# Editing a minibinder against a DUF4375 domain protein

The starting design was an 85-residue minibinder that laid its third and fourth helices across the target, a DUF4375 domain-containing protein from a Gammaproteobacteria bacterium.

Target: MCAGGAFPATVGGRSKSSLAGKETPVDAALARALVEALQAEVNNGGFEQFFFNSAGDRTRETIEALSAIGAPHTASIVGRAAAKFPGGLPPEDRFARQRLLLDRVSPDSDAFSEEDAAFLEHREDLEALVSKYAG

Starting design: MKEEKFEELLEEFKELVEEVLERQKEEGEDAVTPEDEEELIELLKEMLEVSDGNEEELFDILEKISKGNFPLYKKLKKVYREYRA

Folding the sequences together gives this model.
Amino acid sequence: MCAGGAFPATVGGRSKSSLAGKETPVDAALARALVEALQAEVNNGGFEQFFFNSAGDRTRETIEALSAIGAPHTASIVGRAAAKFPGGLPPEDRFARQRLLLDRVSPDSDAFSEEDAAFLEHREDLEALVSKYAG
Amino acid sequence: MKEEKFEELLEEFKELVEEVLERQKEEGEDAVTPEDEEELIELLKEMLEVSDGNEEELFDILEKISKGNFPLYKKLKKVYREYRA
Repeated sequence: MCAGGAFPATVGGRSKSSLAGKETPVDAALARALVEALQAEVNNGGFEQFFFNSAGDRTRETIEALSAIGAPHTASIVGRAAAKFPGGLPPEDRFARQRLLLDRVSPDSDAFSEEDAAFLEHREDLEALVSKYAG
Repeated sequence: MKEEKFEELLEEFKELVEEVLERQKEEGEDAVTPEDEEELIELLKEMLEVSDGNEEELFDILEKISKGNFPLYKKLKKVYREYRA
């Protein structure tokens, strides 16, 4: 079961500066929110739904969160789906991303068939991984 | 003129979407009828006829539809694309 929690309004709040030359650990609450949003969208309408909606605003951060919690297979799936956008990553601006998705990336709603199928195999137990990461 | 008409149609579209999604929450996806879908399609076509491309609010509504009824979203997306193609 995907977590049914609401998508927090502040999930995308700006982080304070990272230390130079060092990866900043992903905040546990942020990781949980990003991963739960990903699951909710993809389980319901695939990556097309994920990218069409607000969860897709933070695709880069979502991939980082998946890696941080120990879900590299899922991170790879999201990365492959994201790479279908021009420039290799979906625009963070939602309206721009929505237009690209409809006009160029998935005009026939079939661009993500392989990634949807791979994600829905649930090879990695994301709920367990998030819980372990959050402590 | 055209902006006012678009806004009127957008409000009608939004209200029908809210009704349809609320009925669906209470009665299941079968509560969304072909008649509801056709009315939404017609409102969308009318909006697109008068649209000047300022469609962010329309896309906000399409976002709600995608979360609540993804198959309906895909039908409306197809209409949008066919009209703009």

Binder F59 sat among target F52, F95, Q98, R99 and L102, while binder F70 and Y73 lay near target E48. Binder E63, K67 and K77 formed salt bridges to target R94, E41 and E48, respectively.

No binding was measured: all structures and outcomes here are predictions. Each candidate edited the best design so far and was compared with it. Edits were dropped unless described as kept.

## F59S and Y73S

Introduced into this binder, F59S and Y73S were a large setback for predicted binding. Both rings had rested on target F52. S59 only grazed target R94, S73 made no lasting contact, and the binder shifted. Serines were probably too small to cover this surface.

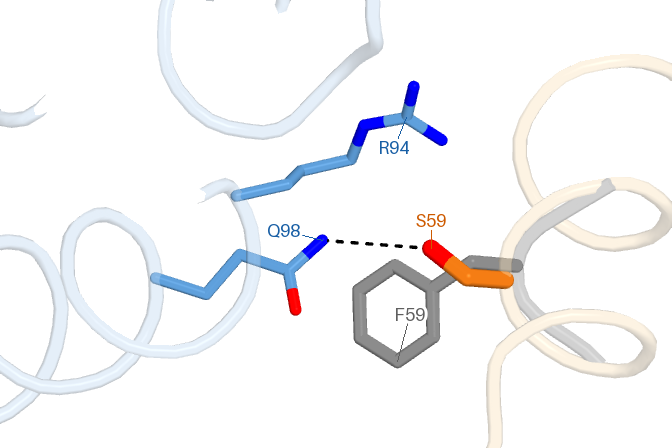
F59S near target R94 and Q98, with the old binder laid onto the new pose (old side chain gray, new orange, target residues blue). The close-ups each come from a single predicted structure, whose polar contacts are dashed; a bond that most other predictions lack is treated as absent in the text.

## F70L, Y73E, K77S and R81E

With F70L, Y73E, K77S and R81E, the binder was predicted to bind less readily. L70 skimmed the target, and E73 and S77 lost the polar bonds to target E48. E81 approached target D108, suggesting repulsion between the two acids.

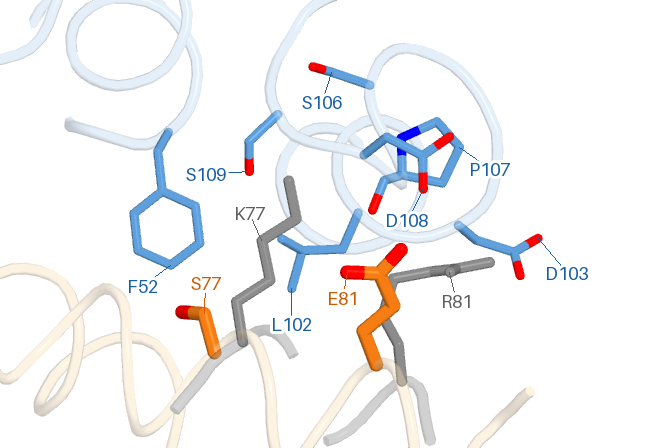
K77S and R81E near target L102, P107 and D108.

## L62M, S66M, K77Y and R81D

Owing to L62M, S66M, K77Y and R81D, the modelled complex weakened greatly. No reliable pose emerged, leaving the cause uncertain. The edits removed, among other groups, the hydroxyl that bonded to target N53 and the charge that paired with target E48.

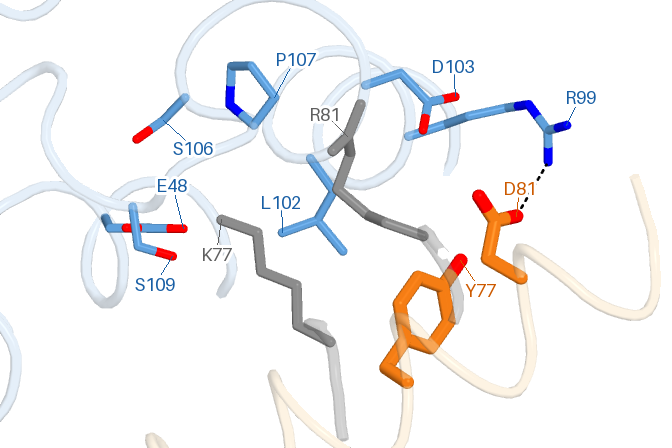
K77Y and R81D near target E48, L102 and P107.

## F59E, Y73R, K74L and R81N

Relative to the best design so far, F59E, Y73R, K74L and R81N sharply weakened the predicted association. The binder could not be placed with confidence. Charges had replaced two rings, plausibly a poor match for target F52 and its greasy neighbours.

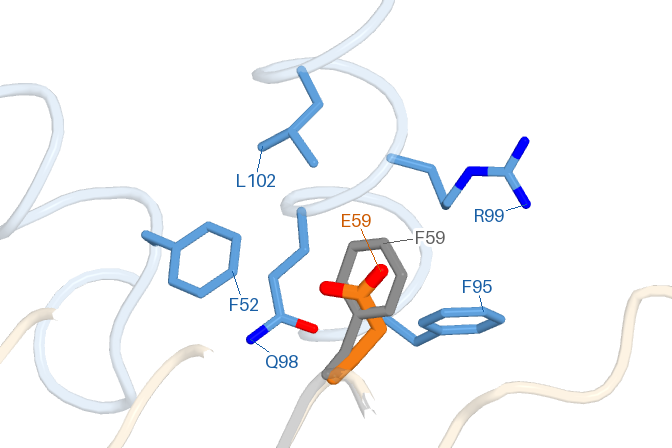
F59E near target F52, F95 and L102, with the variant laid onto the earlier pose.

## E55F and E56D

The effect of E55F and E56D on predicted binding was strongly negative. Both glutamates had leaned on target F95. F55 still did, but the shorter D56 hardly reached it, and binder F59 lost contact with target R99. Adding a ring beside target F95 was evidently not enough to help this pair.

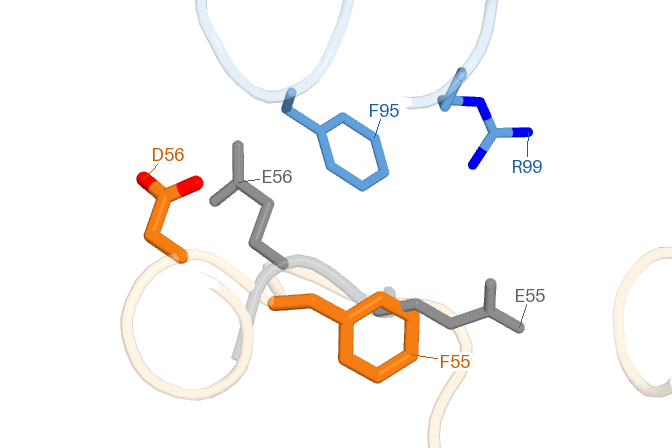
E55F and E56D near target F95 and R99.

## E56Q, E63D, F70H and Y73K

Introduced together, E56Q, E63D, F70H and Y73K were a major setback for predicted binding. They shortened the acid that reached target R94 and altered both rings beside target E48. Without a trustworthy pose, their effects could not be separated.

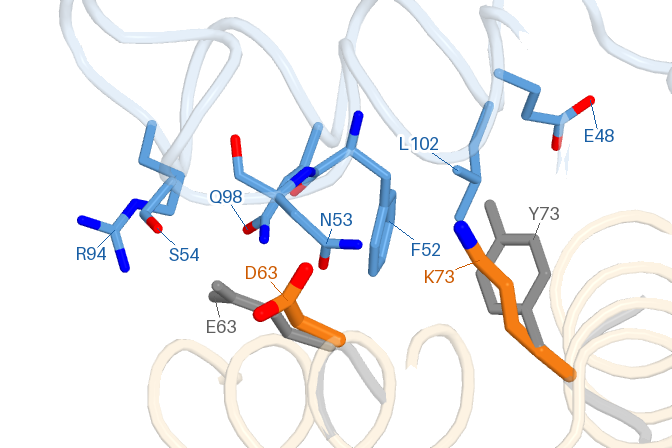
E63D and Y73K near target E48, F52 and R94, with the variant laid onto the earlier pose.

## R81W

Carrying R81W, the binder was expected to bind much less readily. Tryptophan retained the contact with target P107 but lost the hydrogen bond to the backbone of target L102. Its rigid bulk may have fitted poorly there, although the contacts alone did not explain so large a drop.

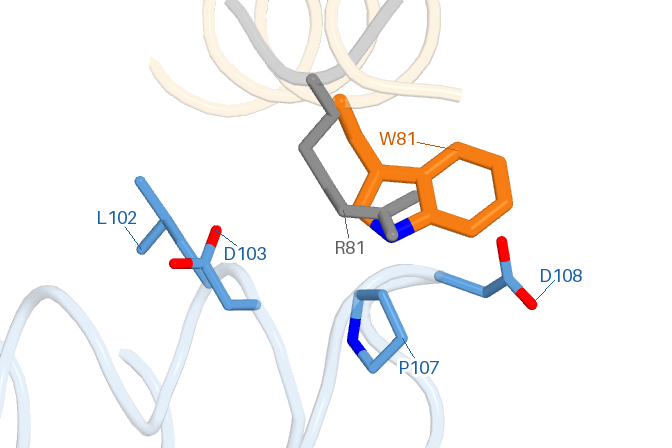
R81W near target L102 and P107.

## F59L, K67E, Y73H and K77N

Owing to F59L, K67E, Y73H and K77N, the predicted complex became far weaker. Its pose was uncertain. The edits shrank the ring-bearing residue at 59 to leucine and removed both lysines that had paired with target E41 and E48, probably spoiling the charge match.

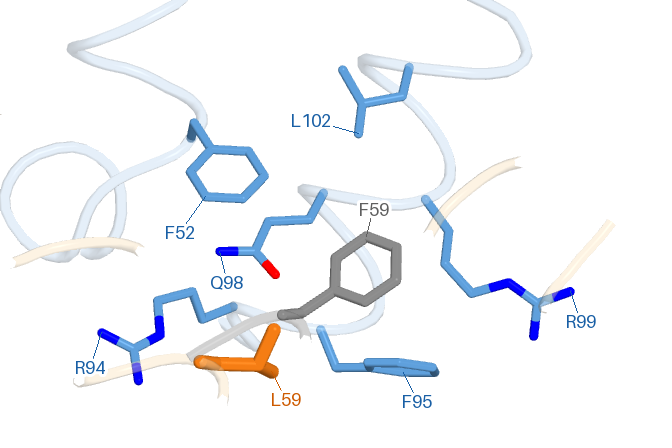
F59L near target F52, F95 and L102.

## G53Y, Y73L, K74H and K77M

Against the best design so far, G53Y, Y73L, K74H and K77M greatly weakened the computed association. No dependable pose was found. Neither leucine nor methionine could replace the polar bonds to target E48, and tyrosine added bulk to a binder loop near target F95.

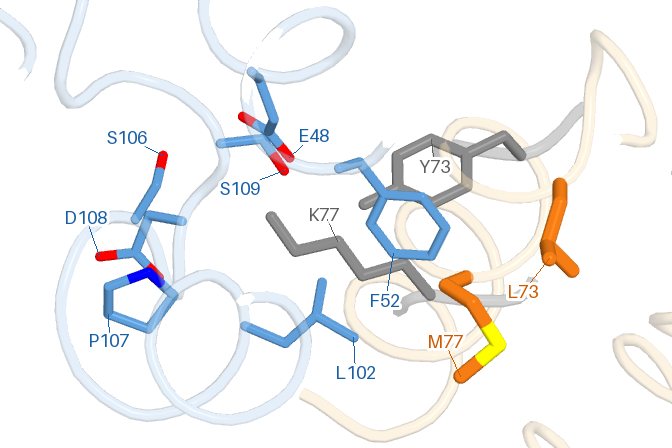
K77M and Y73L near target E48, F52 and S109.

## R23K and L62M

The effect of R23K and L62M on predicted binding was positive, and both were kept. Position 23, in the first helix, had no sustained target contact. M62 lay against target F52 as leucine had, and the backbone of binder S66 gained a hydrogen bond to target N44. Flexible methionine may have let the helix settle better, but neither edit was tested alone.

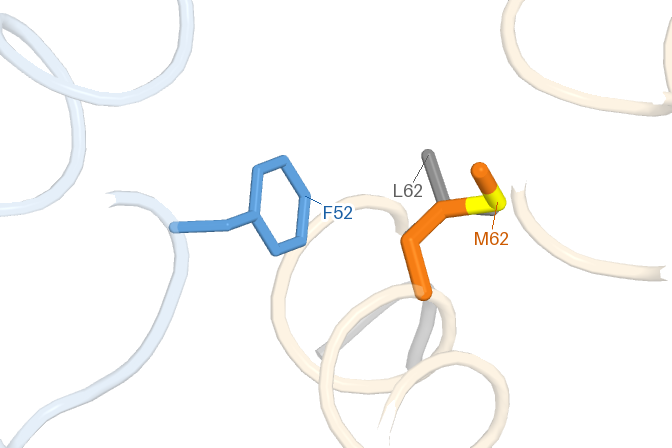
L62M beside target F52.

## E63H

Introduced alone, E63H was a large setback for predicted binding. Histidine still touched target N53 but lost the salt bridge to target R94, the backbone bond to target S54 and the contact with target F52. Binder D60 paired with target R94 instead, apparently without replacing everything glutamate had supplied.

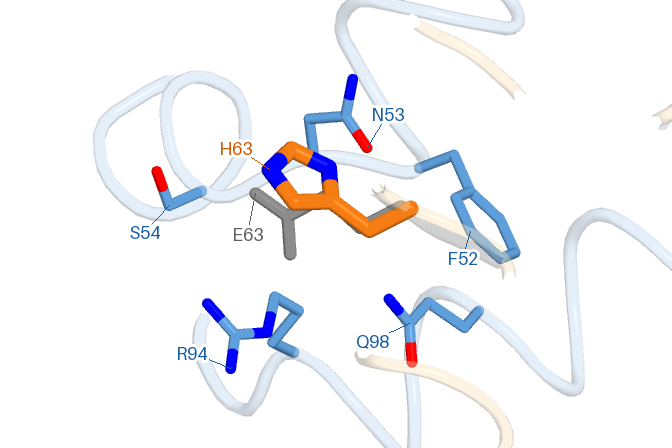
E63H near target F52, N53, S54 and R94.

## E55I and S66G

With E55I and S66G, the modelled binder bound far less readily. I55 stayed on target F95. Glycine retained the backbone bond to target N44 but had no hydroxyl for target N53, which also lost contact with binder K67. Glycine may additionally have loosened the helix.

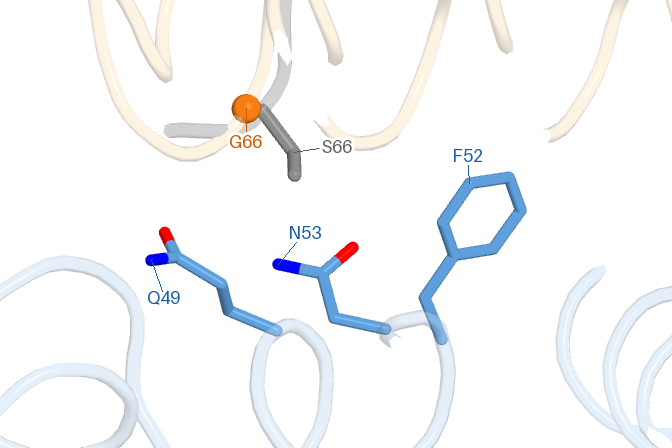
S66G near target Q49, F52 and N53.

## G53N, E63K, K67H and Y80F

Owing to G53N, E63K, K67H and Y80F, the computed complex weakened severely. K63 paired with target E48 instead of R94, and H67 lost the salt bridge to target E41. F80 added contact with target F52, while the new binder asparagine made no steady contact. The altered charges probably disturbed how the binder sat.

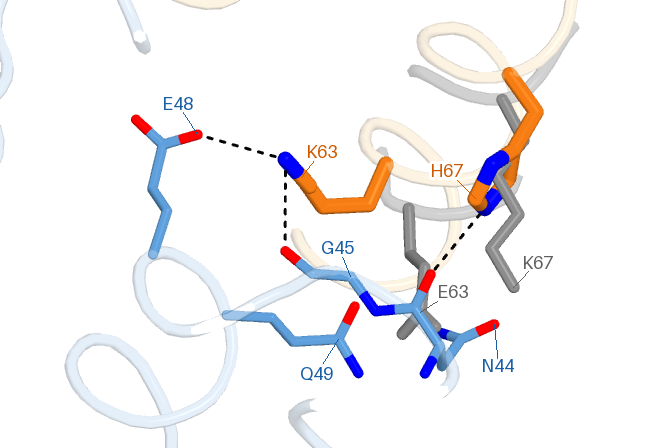
E63K and K67H near target N44, G45 and E48, with the old binder laid onto the new pose.

## E55Q and K77Q

Relative to the best design so far, E55Q and K77Q weakened the predicted association. Q55 remained on target F95. Q77 touched only target L102, giving up lysine's salt bridge to target E48 and its hydrogen bonds to target S106 and S109. A neutral amide seemed unable to link these groups.

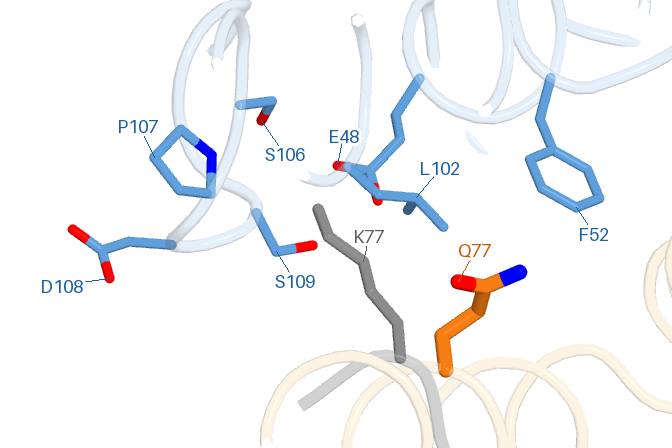
K77Q near target E48, L102, S106 and S109.

## E55A, F70L, Y73L and K74N

The effect of E55A, F70L, Y73L and K74N on predicted binding was heavily negative. A55 still met target F95, but L70 only brushed the target, and L73 and N74 fell out of steady contact. Leucine appeared to lack the rings' reach and could not supply tyrosine's hydrogen bond to target E48.

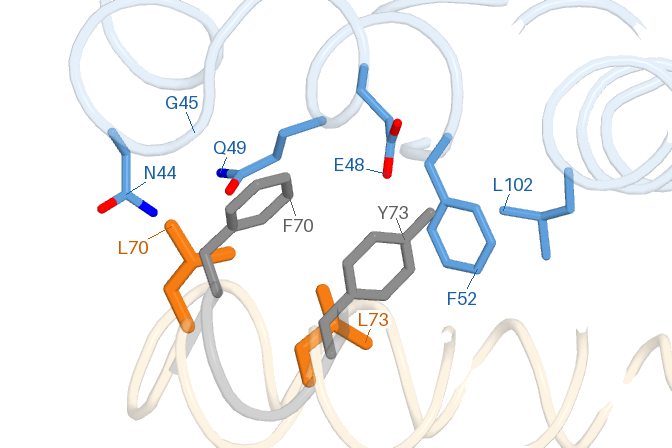
F70L and Y73L near target G45, E48, Q49 and F52.

## R81V

Introduced into this binder, R81V improved predicted binding and was kept. By now arginine contacted only target P107, whereas valine nestled against both target L102 and P107. A compact nonpolar group seemed to suit this patch. Since valine also lacked a bond to the target L102 backbone, bulk became the likelier explanation for the tryptophan result.

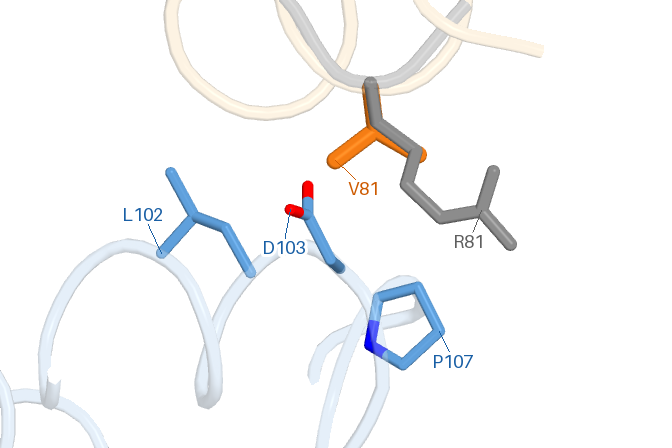
R81V near target L102, D103 and P107.

## L58I, I61V, I65V and K74L

Carrying L58I, I61V, I65V and K74L, the binder was predicted to bind more readily, and all four were kept. Positions 58, 61 and 65 had no steady target contact, and L74, like lysine, grazed target S109. Binder E63 traded its hydrogen bond from target S54 to Q98, and binder Y80 gained one to target D103, while V81 left target L102. Repacking within the binder may have adjusted the helices, though no edit was isolated.

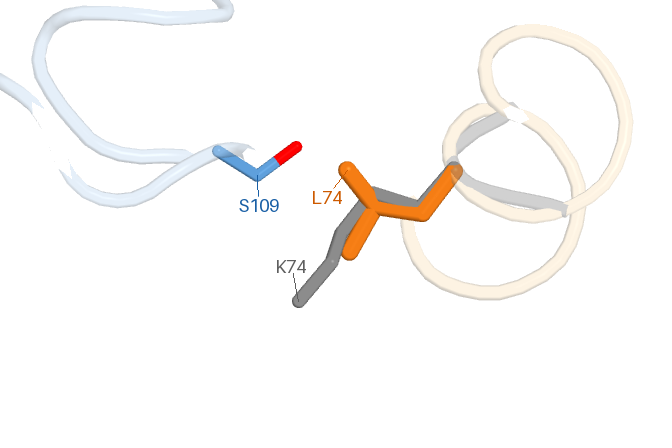
K74L near target S109.

## V81M

Owing to V81M, the predicted complex weakened. Methionine added target L102 to the contact with target P107, but the bond between binder Y80 and target D103 disappeared, as did a salt bridge between binder E55 and target R99. The longer side chain may have displaced the binder slightly.

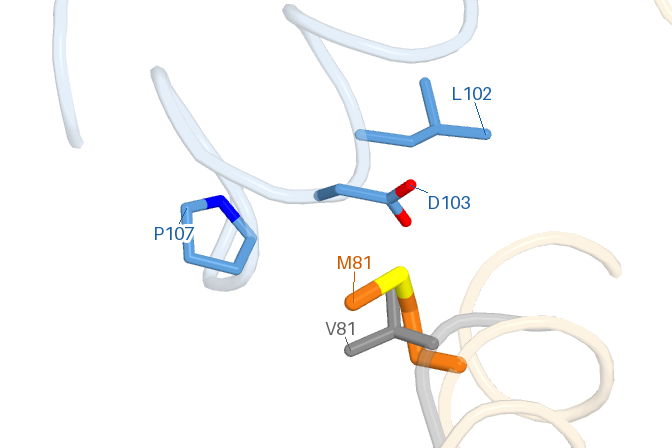
V81M near target L102, D103 and P107.

## The final design

The best design overall carried R23K, L58I, I61V, L62M, I65V, K74L and R81V. It was predicted to bind far better than the start, with a confidently modelled interface.

Final design: MKEEKFEELLEEFKELVEEVLEKQKEEGEDAVTPEDEEELIELLKEMLEVSDGNEEEIFDVMEKVSKGNFPLYLKLKKVYVEYRA

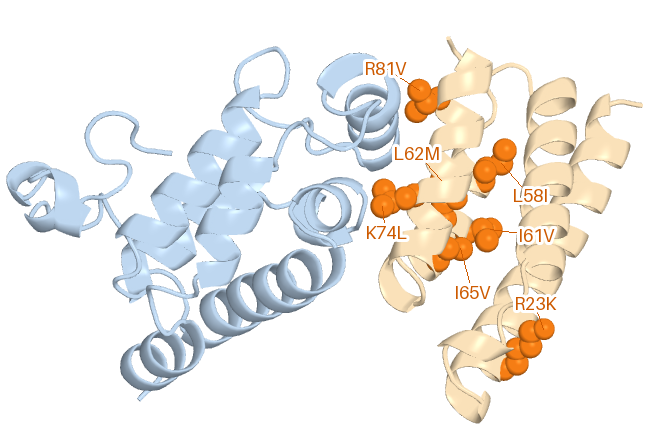
The whole final complex, with the target pale blue, the binder pale orange and side chains that differ from the start as orange spheres.

## What the target wants from a binder

The predictions favored aromatic residues at three binder positions: F59 among target F52, F95 and L102, F70 over target G45 and Q49, and Y73 against target F52 with its hydroxyl bonded to E48. Every candidate replacing one fared worse, although always with other edits present.

Around these rings, the models favored matched polar groups: binder E63 for target R94 and Q98, binder S66 for target N53, and binder K67 and K77 for target E41 and E48. Glutamate at 63 had the most direct support, from a single edit. Binder E55 and E56 flanked target F95, and binder Y80 reached target L102 and D103.

At binder position 81, the predictions favored compact valine over arginine, methionine or tryptophan. Methionine at 62 and conservative edits away from the contact surface were favored only in combination. The changes to avoid, on this computed evidence, were removing the rings, neutralizing or reversing the paired charges, and placing bulk or an acid beside target P107 and D108.